# An antibody Fv at the helical face of acylphosphatase

Acylphosphatase is a small enzyme that hydrolyzes acyl phosphates. The site considered here, on a form from a bilaterian animal, is largely helical and mixes lysines with aromatic side chains and several glutamates.

Target sequence: MGSRQLYNCDFEVFGKVQGVFFRKYTQKKAKELGIHGWIMNTPEGTVKGQMEGTQTELNEMKTWLTHKGSPKSQIDKAFFGDMRPMEMYSHKSFAINK

Starting Fv: VH: QVQLQESGPGLVKPSETLSLTCTVSGFSVSSHNWHWVRQAPGKGLEWLGVIKRRGSTNYNTPFTSRLTISVDTSKNQFSLKLSSVTAADTAVYYCARRHLFTLDHWGQGTLVTVSS VL: EIVLTQSPDFQSVTPKEKVTITCRASQSIDDDLHWYQQKPDQSPKLLIKHADLLESGIPSRFSGSGSGTDFTLTINSLEAEDAATYYCQQDHSDLWTFGQGTKLEIK

Predicted complex (target, then binder):
């Protein structure tokens, strides 16, 4: 249907989020939801990335990144950039970057 | 509470299509990914496939040419069709919900026998 | 295809004893290994997720361990109701697989 609007949104997650498979579980969640994009560890001990999907999908991912994360993570806070409309996915899948 | 109930014919003739429906109660079928798993008598569990929230499917390799999983949101159901069955397809068939990466709710299972 | 090989296939055990069941993956699957319990004539039930996290409502005598290729399910003090078949399952790839199962019976 031509009415399905995609958005992209930046994110950064703070807490015990490195060394706990956070990037892997975020990739698994993204595949479950149909979200494209990427995630990486930062030198500051956070994880950051970009996600692409419908508003519903991205809102569900925001909730997961804020309240769940990987099983052994501890999330202190999550930051999300603006939801910017886009016409088509710019990433083939949801990738883990170094 | 989430409840899953398999239904369909218990006996299917060889070469015909096995057709089962899983009725979902207490939760929307559109909110999760839904799986089919089977178990031949006296044997282990065999994953068949999944239908994802947006309607895409992924099937176990031996079944890619014979298996169709679909969803009916108006009836809150998802279904399995397995074509060209043989006696090797005799099994208990389970539907299951994926929640937070695992299968946390399973139906009671329904035995389907493939016999002349 | 990721093959999961359980050991043993069958074990007859005495109540109160410690039981160990192993699952070996044909390649590294990180912690993407889950354990299910299936009692006779019942549906499978999620027992342990992500190798070592106990599902809500499961007795604390059950525990899991391992990462990569070698995983273990432990029942610390076996009870009669633990007579069941136990399956490991991986979701590391999009092509899910189960182990062949380990049947526990009470002596």
């Amino acid at each position: 249907m031509g009415s399905r609007q995609l958005y992209n949104c930046d994110f950064e997650v703070f807490g015990k989020v490195q060394g706990v498979f956070f990037r892997k579980y975020t990739q698994k969640k993204a595949k479950e939801l149909g979200i494209h994009g990427w995630i990486m560890n930062t030198p500051e001990g956070t994880v950051k990335g970009q996600m692409e999907g419908t508003q519903t999908e991205l809102n569900e991912m925001k909730t997961w990144l804020t309240h769940k994360g990987s099983p052994k993570s501890q999330i202190d806070k999550a930051f999300f950039g603006d939801m910017r409309p886009m016409e088509m996915y710019s990433h083939k899948s949801f990738a883990i970057n170094k | 509470q989430v409840q899953l109930q398999e239904s369909g014919p218990g006996l299917v003739k060889p070469s015909e299509t096995l057709s089962l429906t899983c009725t979902v109660s207490g939760f929307s079928v559109s909110s999760h990914n839904w799986h089919w798993v089977r178990q031949a008598p006296g044997k282990g569990l065999e994953w068949l496939g999944v239908i994802k929230r947006r309607g895409s499917t992924n099937y176990n390799t031996p079944f890619t040419s014979r298996l169709t999983i679909s969803v009916d949101t108006s009836k809150n159901q998802f279904s399995l069709k397995l074509s060209s069955v043989t006696a090797a397809d005799t099994a208990v068939y389970y539907c299951a919900r994926r929640h937070l990466f695992t299968l946390d709710h399973w139906g009671q299972g329904t035995l389907v026998t493939v016999s002349s | 295809e990721i093959v999961l090989t359980q050991s043993p296939d069958f074990q007859s055990v005495t109540p109160k004893e410690k039981v160990t069941i192993t699952c070996r993956a044909s390649q590294s699957i990180d912690d993407d290994l889950h354990w299910y319990q299936q009692k006779p004539d019942q549906s499978p039930k999620l027992l342990i997720k992500h190798a070592d996290l106990l599902e809500s409502g499961i007795p604390s005598r059950f525990s899991g361990s391992g990462s990569g290729t070698d995983f273990t399910l432990t029942i610390n003090s076996l009870e009669a109701e633990d007579a069941a078949t136990y399956y490991c399952q991986q979701d590391h790839s999009d092509l899910w697989t189960f182990g062949q199962g380990t049947k526990l019976e009470i002596k």

Numbering runs sequentially along each chain, without an antibody scheme. Binder residues are marked VH or VL, and unmarked residues belong to the target. All structures and binding outcomes are computed predictions, not measurements. Each trial alters the reference, the best design so far, which is initially the starting Fv.

## Around Lys28 and Tyr25

Trial 1 assesses VL Asp91Asn, and the variant is predicted to bind far less strongly than the reference. The CDR-L3 aspartate forms a salt bridge with Lys28. Asparagine keeps its shape without its charge, but the variant cannot be placed reliably on the target, so the cause of the loss is uncertain.

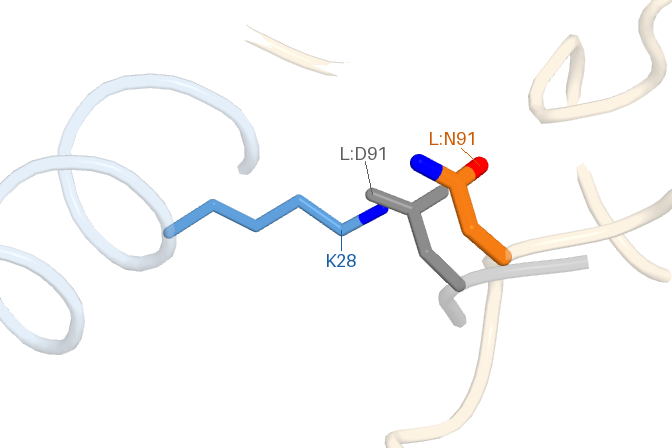
VL Asp91Asn beside Lys28, with the old side chain gray, the new one orange and the target blue. Here and below, any dashes link polar atoms that lie close in one sampled model; the text counts only contacts that most of the models share.

In trial 2, modeling suggests that upon VH Phe101Tyr + VL His50Val the binder loses much of its affinity. VH Phe101 lies against Tyr25, Lys28, Lys29 and Trp64, while VL His50 hydrogen-bonds to Tyr25 and rests against it and Pro71. No dependable complex emerges. The added hydroxyl may fit poorly, or the smaller valine may leave Tyr25 unsupported.

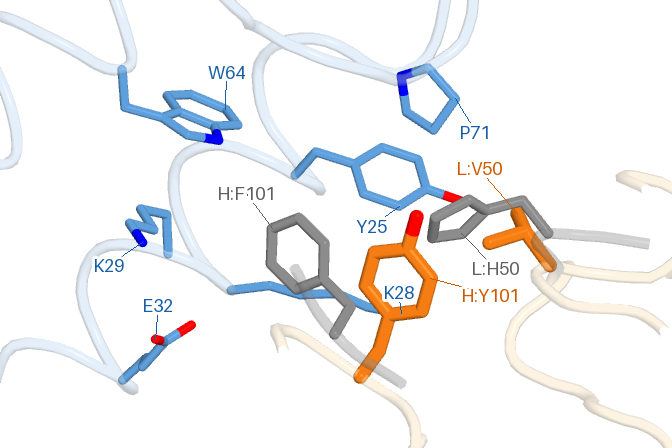
VH Phe101Tyr + VL His50Val among Tyr25, Lys28, Lys29, Trp64 and Pro71.

Calculations for trial 3 indicate that VH Arg98Val + VH Leu100Val strongly disfavors complex formation. In the reference, VH Arg98 only grazes Lys28, and VH Leu100 brushes Trp64 and Lys68. Such light contacts do not explain why the variant finds no clear binding mode.

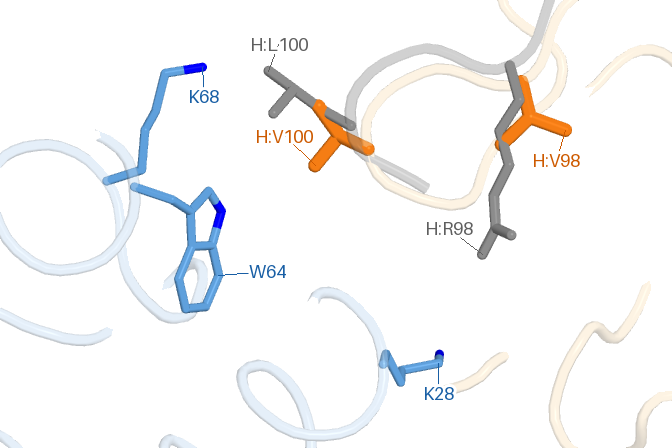
VH Arg98Val + VH Leu100Val near Lys28, Trp64 and Lys68.

## The acidic flank

Under VH Asn33Asp + VH Arg54Asn, in trial 4, predicted affinity goes down. VH Arg54 pairs with Glu57 and hydrogen-bonds to Tyr89 and the Gly34 backbone, while VH Asn33 just reaches Glu32. Neither replacement holds a steady contact, and new bonds elsewhere, including a salt bridge from VH Arg98 to Glu32, do not compensate. An aspartate near Glu32 may be repelled, though neither change is tested alone.

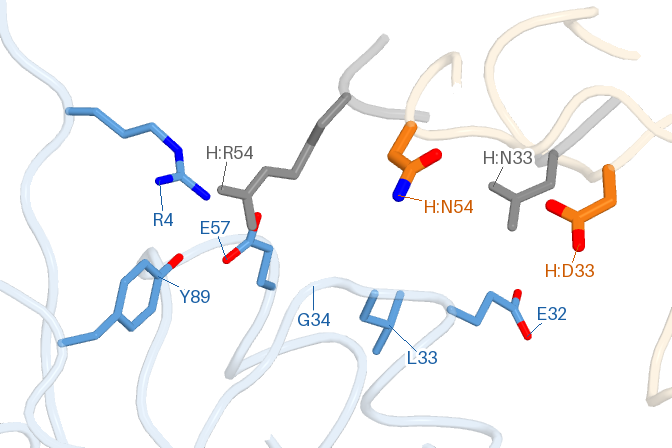
VH Asn33Asp + VH Arg54Asn with Glu32, Gly34, Glu57 and Tyr89.

## Phe21 and Lys24

Trial 5 assesses VH Ser31Gly + VL Asp31Tyr, and predicted binding is far weaker than in the reference. VH Ser31 has no lasting target contact, whereas VL Asp31 pairs with Lys24, hydrogen-bonds to Tyr25 and lies against Phe21. With no reliable structure for the variant, the loss cannot be assigned to either change.

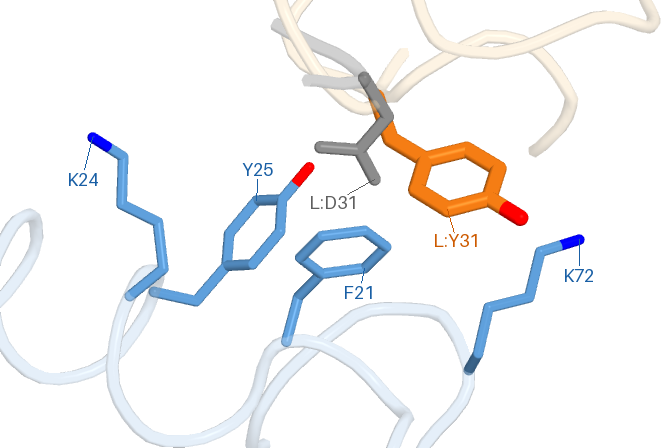
VL Asp31Tyr with Phe21, Lys24, Tyr25 and Lys72.

In trial 6, modeling suggests that upon VL Asp30Ile + VL Leu53Glu the binder gains affinity. VL Asp30 touches Phe21 and forms a salt bridge with Lys24; isoleucine packs against both. A hydrocarbon side chain plausibly suits the ring and the lysine's methylene stem. VL Glu53 has less contact with Pro71 than the leucine, and VL Asp31 leaves Phe21. Their separate contributions are unknown, and both changes enter the reference.

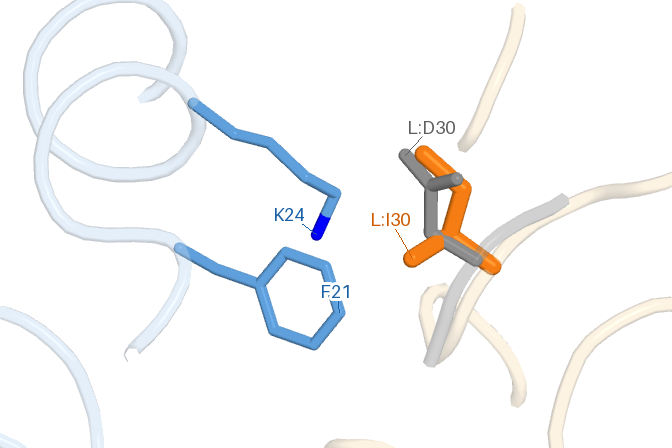
VL Asp30Ile beside Phe21 and Lys24.

## Near Lys31 and Lys68

Calculations for trial 7 indicate that VH Lys52Val disfavors complex formation. Neither side chain engages the target steadily, so the contacts offer no explanation. An indirect effect on the shape of CDR-H2 is possible.

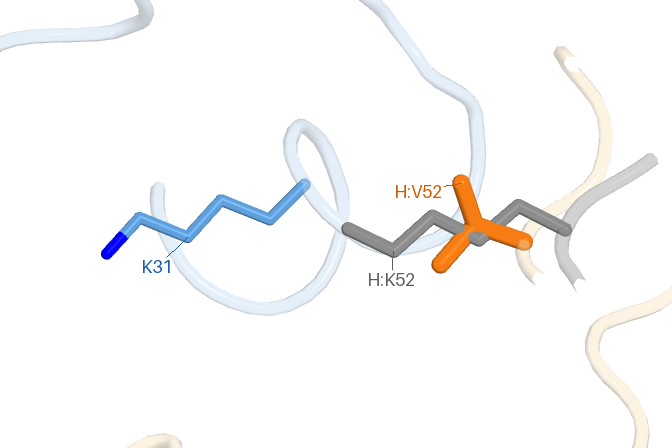
VH Lys52Val with the target's Lys31.

Under VH Leu100Asp + VL Trp96Leu, in trial 8, predicted affinity goes up. The CDR-H3 leucine only skims Lys29, Glu32, Trp64 and Lys68, whereas aspartate forms a salt bridge with Lys68. That pairing may outweigh the new proximity of VL Lys49 to the same positive charge. VL position 96 has no steady contact before or after, but could contribute indirectly. Both changes are carried forward.

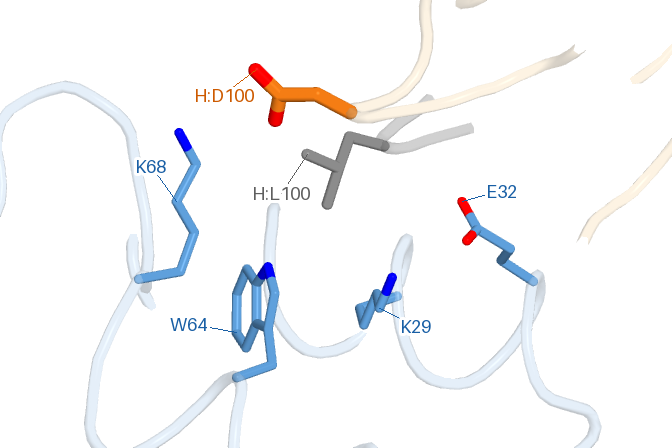
VH Leu100Asp among Lys29, Glu32, Trp64 and Lys68.

## Across the site, from Lys24 to Glu57

Trial 9 assesses VL Ile30Thr + VL Asp91Ser, and the variant is expected to bind about as strongly as the reference. Threonine stays against Phe21 and hydrogen-bonds to Lys24. With serine, a backbone hydrogen bond replaces the Lys28 salt bridge, so a charge at VL position 91 appears dispensable in this pairing. VL Asp31 regains Phe21, while VH Arg53 loses Leu33 and VH Arg54 loses Tyr89. Neither change is kept.

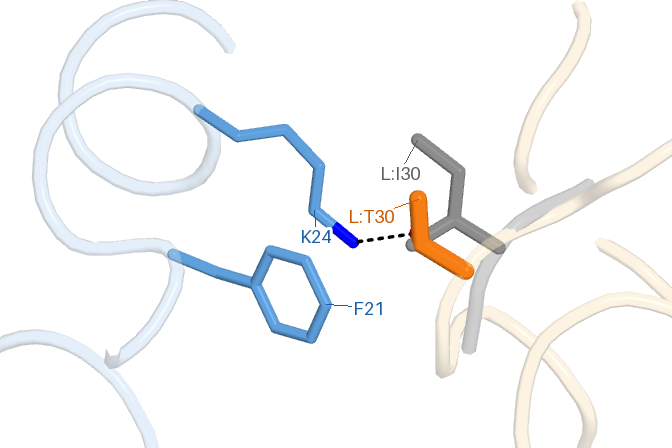
VL Ile30Thr beside Phe21 and Lys24.

In trial 10, modeling suggests that upon VH Arg54Val + VL Asp31Thr the binder loses affinity. Valine cannot make the arginine's bonds to Gly34, Glu57 and Tyr89. Threonine gives up the Lys24 salt bridge and the Tyr25 hydrogen bond, merely brushing Tyr25 and Pro71. VL His50 also leaves Tyr25, although VL Asp32 gains a hydrogen bond to it. Thinner coverage of this ring may be part of the cost.

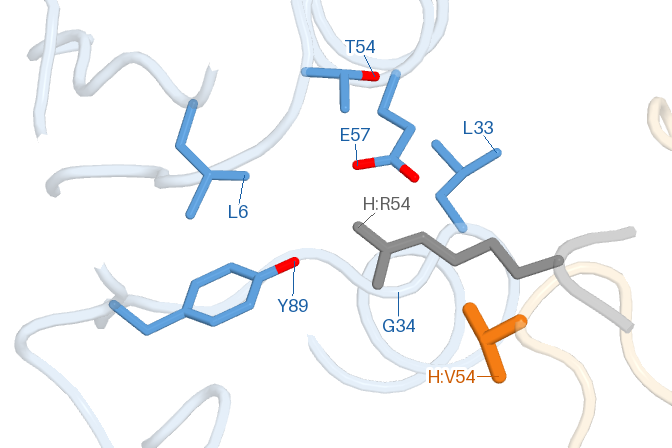
VH Arg54Val with Leu33, Gly34, Glu57 and Tyr89.

Calculations for trial 11 indicate that VH Phe101Tyr + VL Asp31Lys strongly disfavors complex formation. No trustworthy arrangement is found. A lysine replacing the partner of Lys24 could be repelled, and tyrosine adds a hydroxyl to a ring nestled against Tyr25, Lys28 and Lys29. Both variants with VH Phe101Tyr fare badly, but each carries a second change.

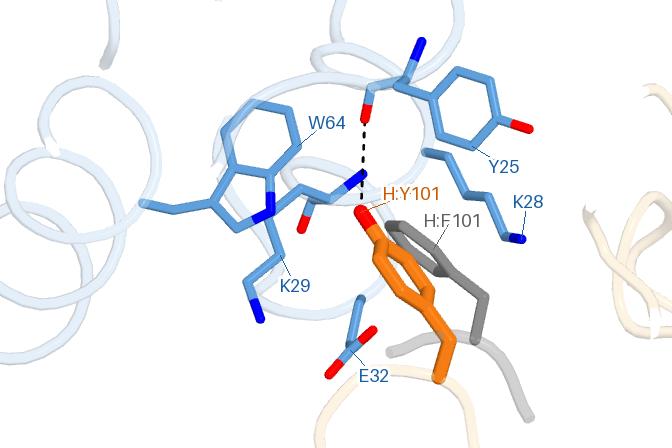
VH Phe101Tyr among Tyr25, Lys28, Lys29, Glu32 and Trp64.

Under VL Asp91Pro, in trial 12, predicted affinity falls sharply. Proline removes the carboxylate that meets Lys28, and the complex becomes ill defined. It also restricts the backbone and lacks an amide hydrogen, so it may distort CDR-L3 in a way that serine does not.

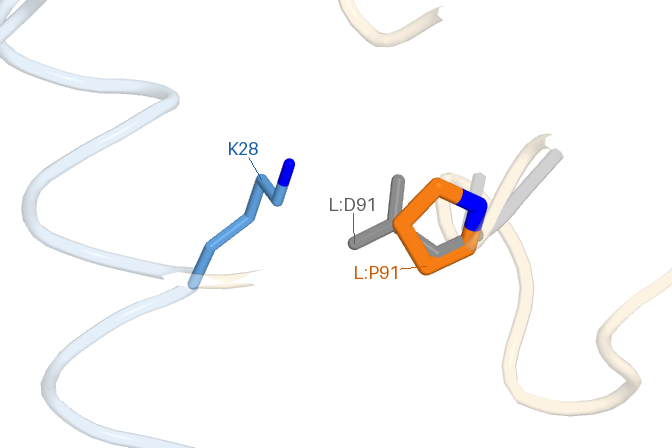
VL Asp91Pro beside Lys28.

Trial 13 assesses VH Asp100Phe + VL Asp94Thr, and the variant is predicted to bind much more weakly than the reference. Phenylalanine trades the Lys68 salt bridge for glancing contact with Trp64, Gly69 and Pro71. Threonine loses the faint contact of VL Asp94 with Lys31. Removing two negative charges opposite a lysine-rich surface is a likely cause.

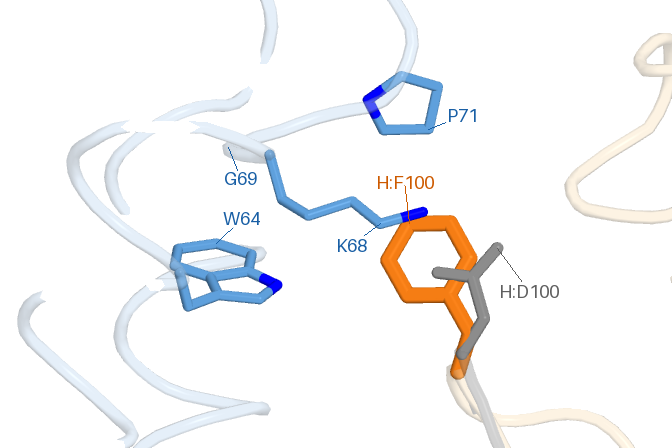
VH Asp100Phe with Trp64, Lys68, Gly69 and Pro71.

In trial 14, modeling suggests that upon VH Arg54Leu the binder retains about the same affinity. Leucine forfeits the Glu57 salt bridge and the hydrogen bonds to Gly34 and Tyr89, sitting loosely by Arg4, Leu33, Gly34 and Glu57. Those bonds therefore seem to bring little net benefit, perhaps because water satisfies the same groups, and their loss alone is unlikely to explain trials 4 and 10. The reference keeps arginine.

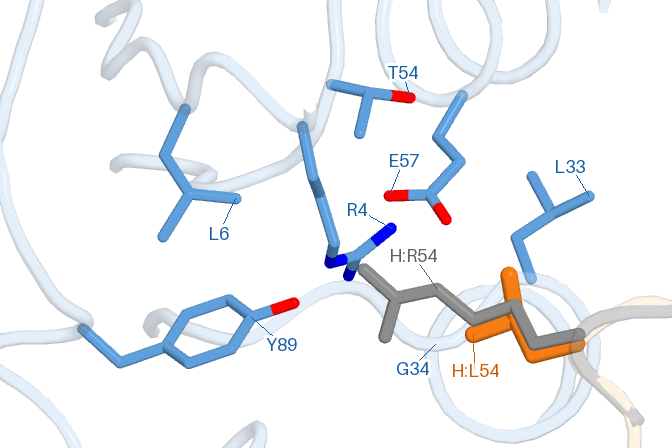
VH Arg54Leu with Arg4, Leu33, Gly34, Glu57 and Tyr89.

## Tyr25 and its neighbors

Calculations for trial 15 indicate that VL Asp91Tyr heavily disfavors complex formation. A bulky ring replaces the compact partner of Lys28, and the Fv has no settled position on the target. Crowding is plausible, but size cannot be the whole rule here, since asparagine also fares badly.

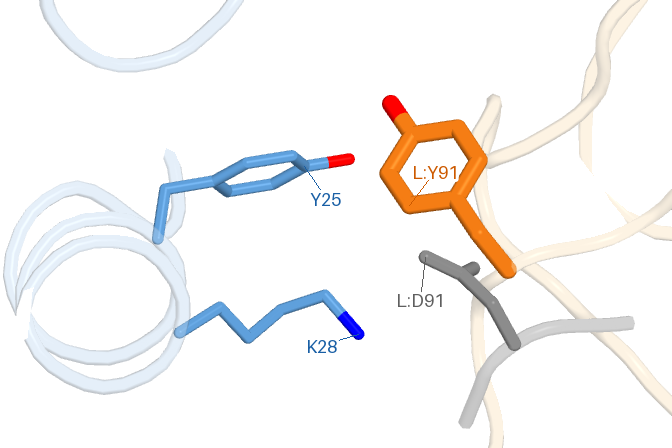
VL Asp91Tyr beside Tyr25 and Lys28.

Under VL Asp31Tyr, in trial 16, predicted affinity rises. The aspartate's salt bridge with Lys24 gives way to a ring that packs against Phe21, Tyr25, Pro71 and Lys72, with a backbone hydrogen bond to Tyr25. An aromatic side chain probably covers this largely nonpolar patch better. VL Asp32 turns from Lys24 to Tyr25, VL His50 loses its Tyr25 hydrogen bond, and VH Phe101 exchanges Tyr25 for Glu32.

The change joins the reference. Its different fate in trial 5 may reflect the accompanying VH Ser31Gly or the changes adopted since, including the adjacent VL Ile30.

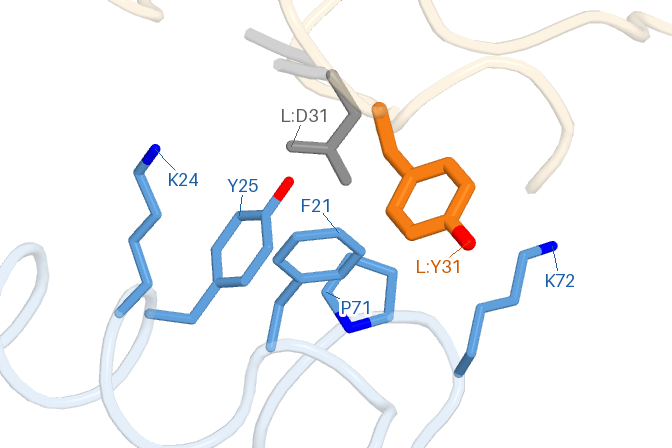
VL Asp31Tyr among Phe21, Lys24, Tyr25, Pro71 and Lys72.

## The surrounding lysines

In trial 17, modeling suggests that upon VH Asp100Trp + VL Glu53Trp the binder loses a great deal of affinity. In this reference, VH Asp100 pairs with both Lys29 and Lys68, whereas tryptophan only leans on Lys68. VL Trp53 makes fuller contact with Pro71, while VH Arg98 pairs with Glu32 but nears the like charge of Lys28. The added packing apparently cannot replace the lost charge complementarity.

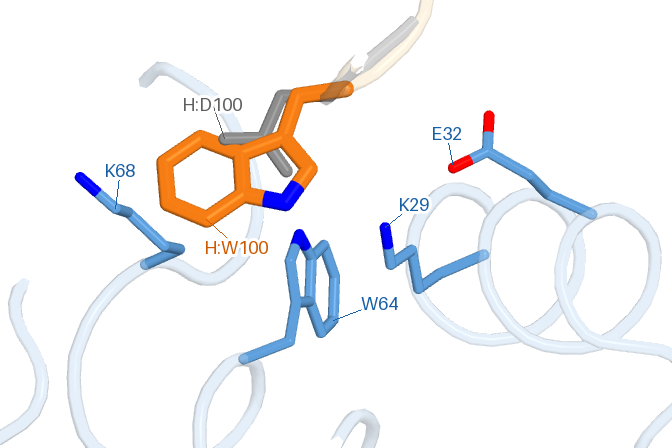
VH Asp100Trp among Lys29, Glu32, Trp64 and Lys68.

Calculations for trial 18 indicate that VH Lys52Arg + VL His92Asp disfavors complex formation. The original residues lightly touch Lys31 and Lys24, respectively, and neither replacement finds a steady partner. VH Arg98 gains a salt bridge with Glu32, but VH Asp100 loses its own with Lys68, which may contribute to the decline.

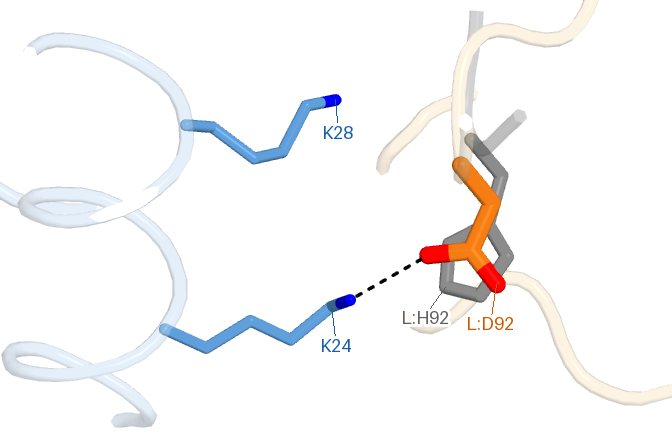
VL His92Asp with Lys24 and Lys28.

## The interface as a whole

The best design is that of trial 16, carrying VH Leu100Asp + VL Asp30Ile + VL Asp31Tyr + VL Leu53Glu + VL Trp96Leu. Its interface is modeled with confidence, and it is predicted to bind far more strongly than the starting Fv.

Final Fv: VH: QVQLQESGPGLVKPSETLSLTCTVSGFSVSSHNWHWVRQAPGKGLEWLGVIKRRGSTNYNTPFTSRLTISVDTSKNQFSLKLSSVTAADTAVYYCARRHDFTLDHWGQGTLVTVSS VL: EIVLTQSPDFQSVTPKEKVTITCRASQSIIYDLHWYQQKPDQSPKLLIKHADELESGIPSRFSGSGSGTDFTLTINSLEAEDAATYYCQQDHSDLLTFGQGTKLEIK

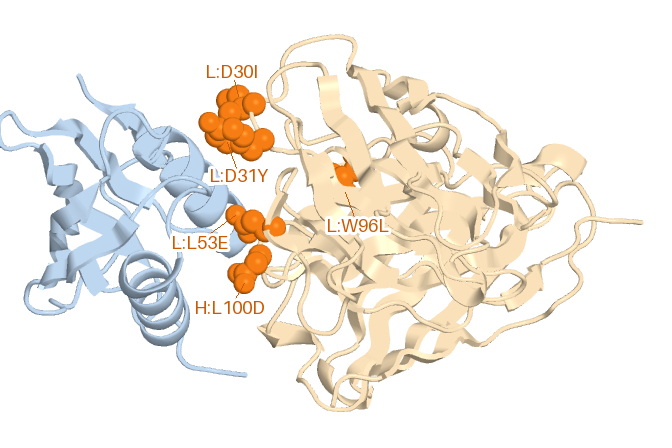
The final complex, with the target pale blue, the binder pale orange and side chains that differ from the start as orange spheres.

The predictions favor a binder that covers the target's nonpolar patch and meets its lysines with well-placed carboxylates. VL Ile30 and VL Tyr31 supply hydrophobic and aromatic surface around Phe21, Tyr25 and Pro71, joined by VL His50, while VH Phe101 lies along Lys28 and Lys29. Aspartates suit VL positions 32 and 91 opposite Lys28, VH position 100 opposite Lys29 and Lys68, and VL positions 52 and 94 opposite Lys72 and Lys31. On the acidic flank, VH Arg53 pairs with Glu60, while VH position 54 accepts arginine or leucine.

The predictions disfavor asparagine, proline or tyrosine at VL position 91 and valine at VH position 52. On the evidence of paired changes only, they also argue against large aromatics at VH position 100, tyrosine at VH position 101 and lysine at VL position 31.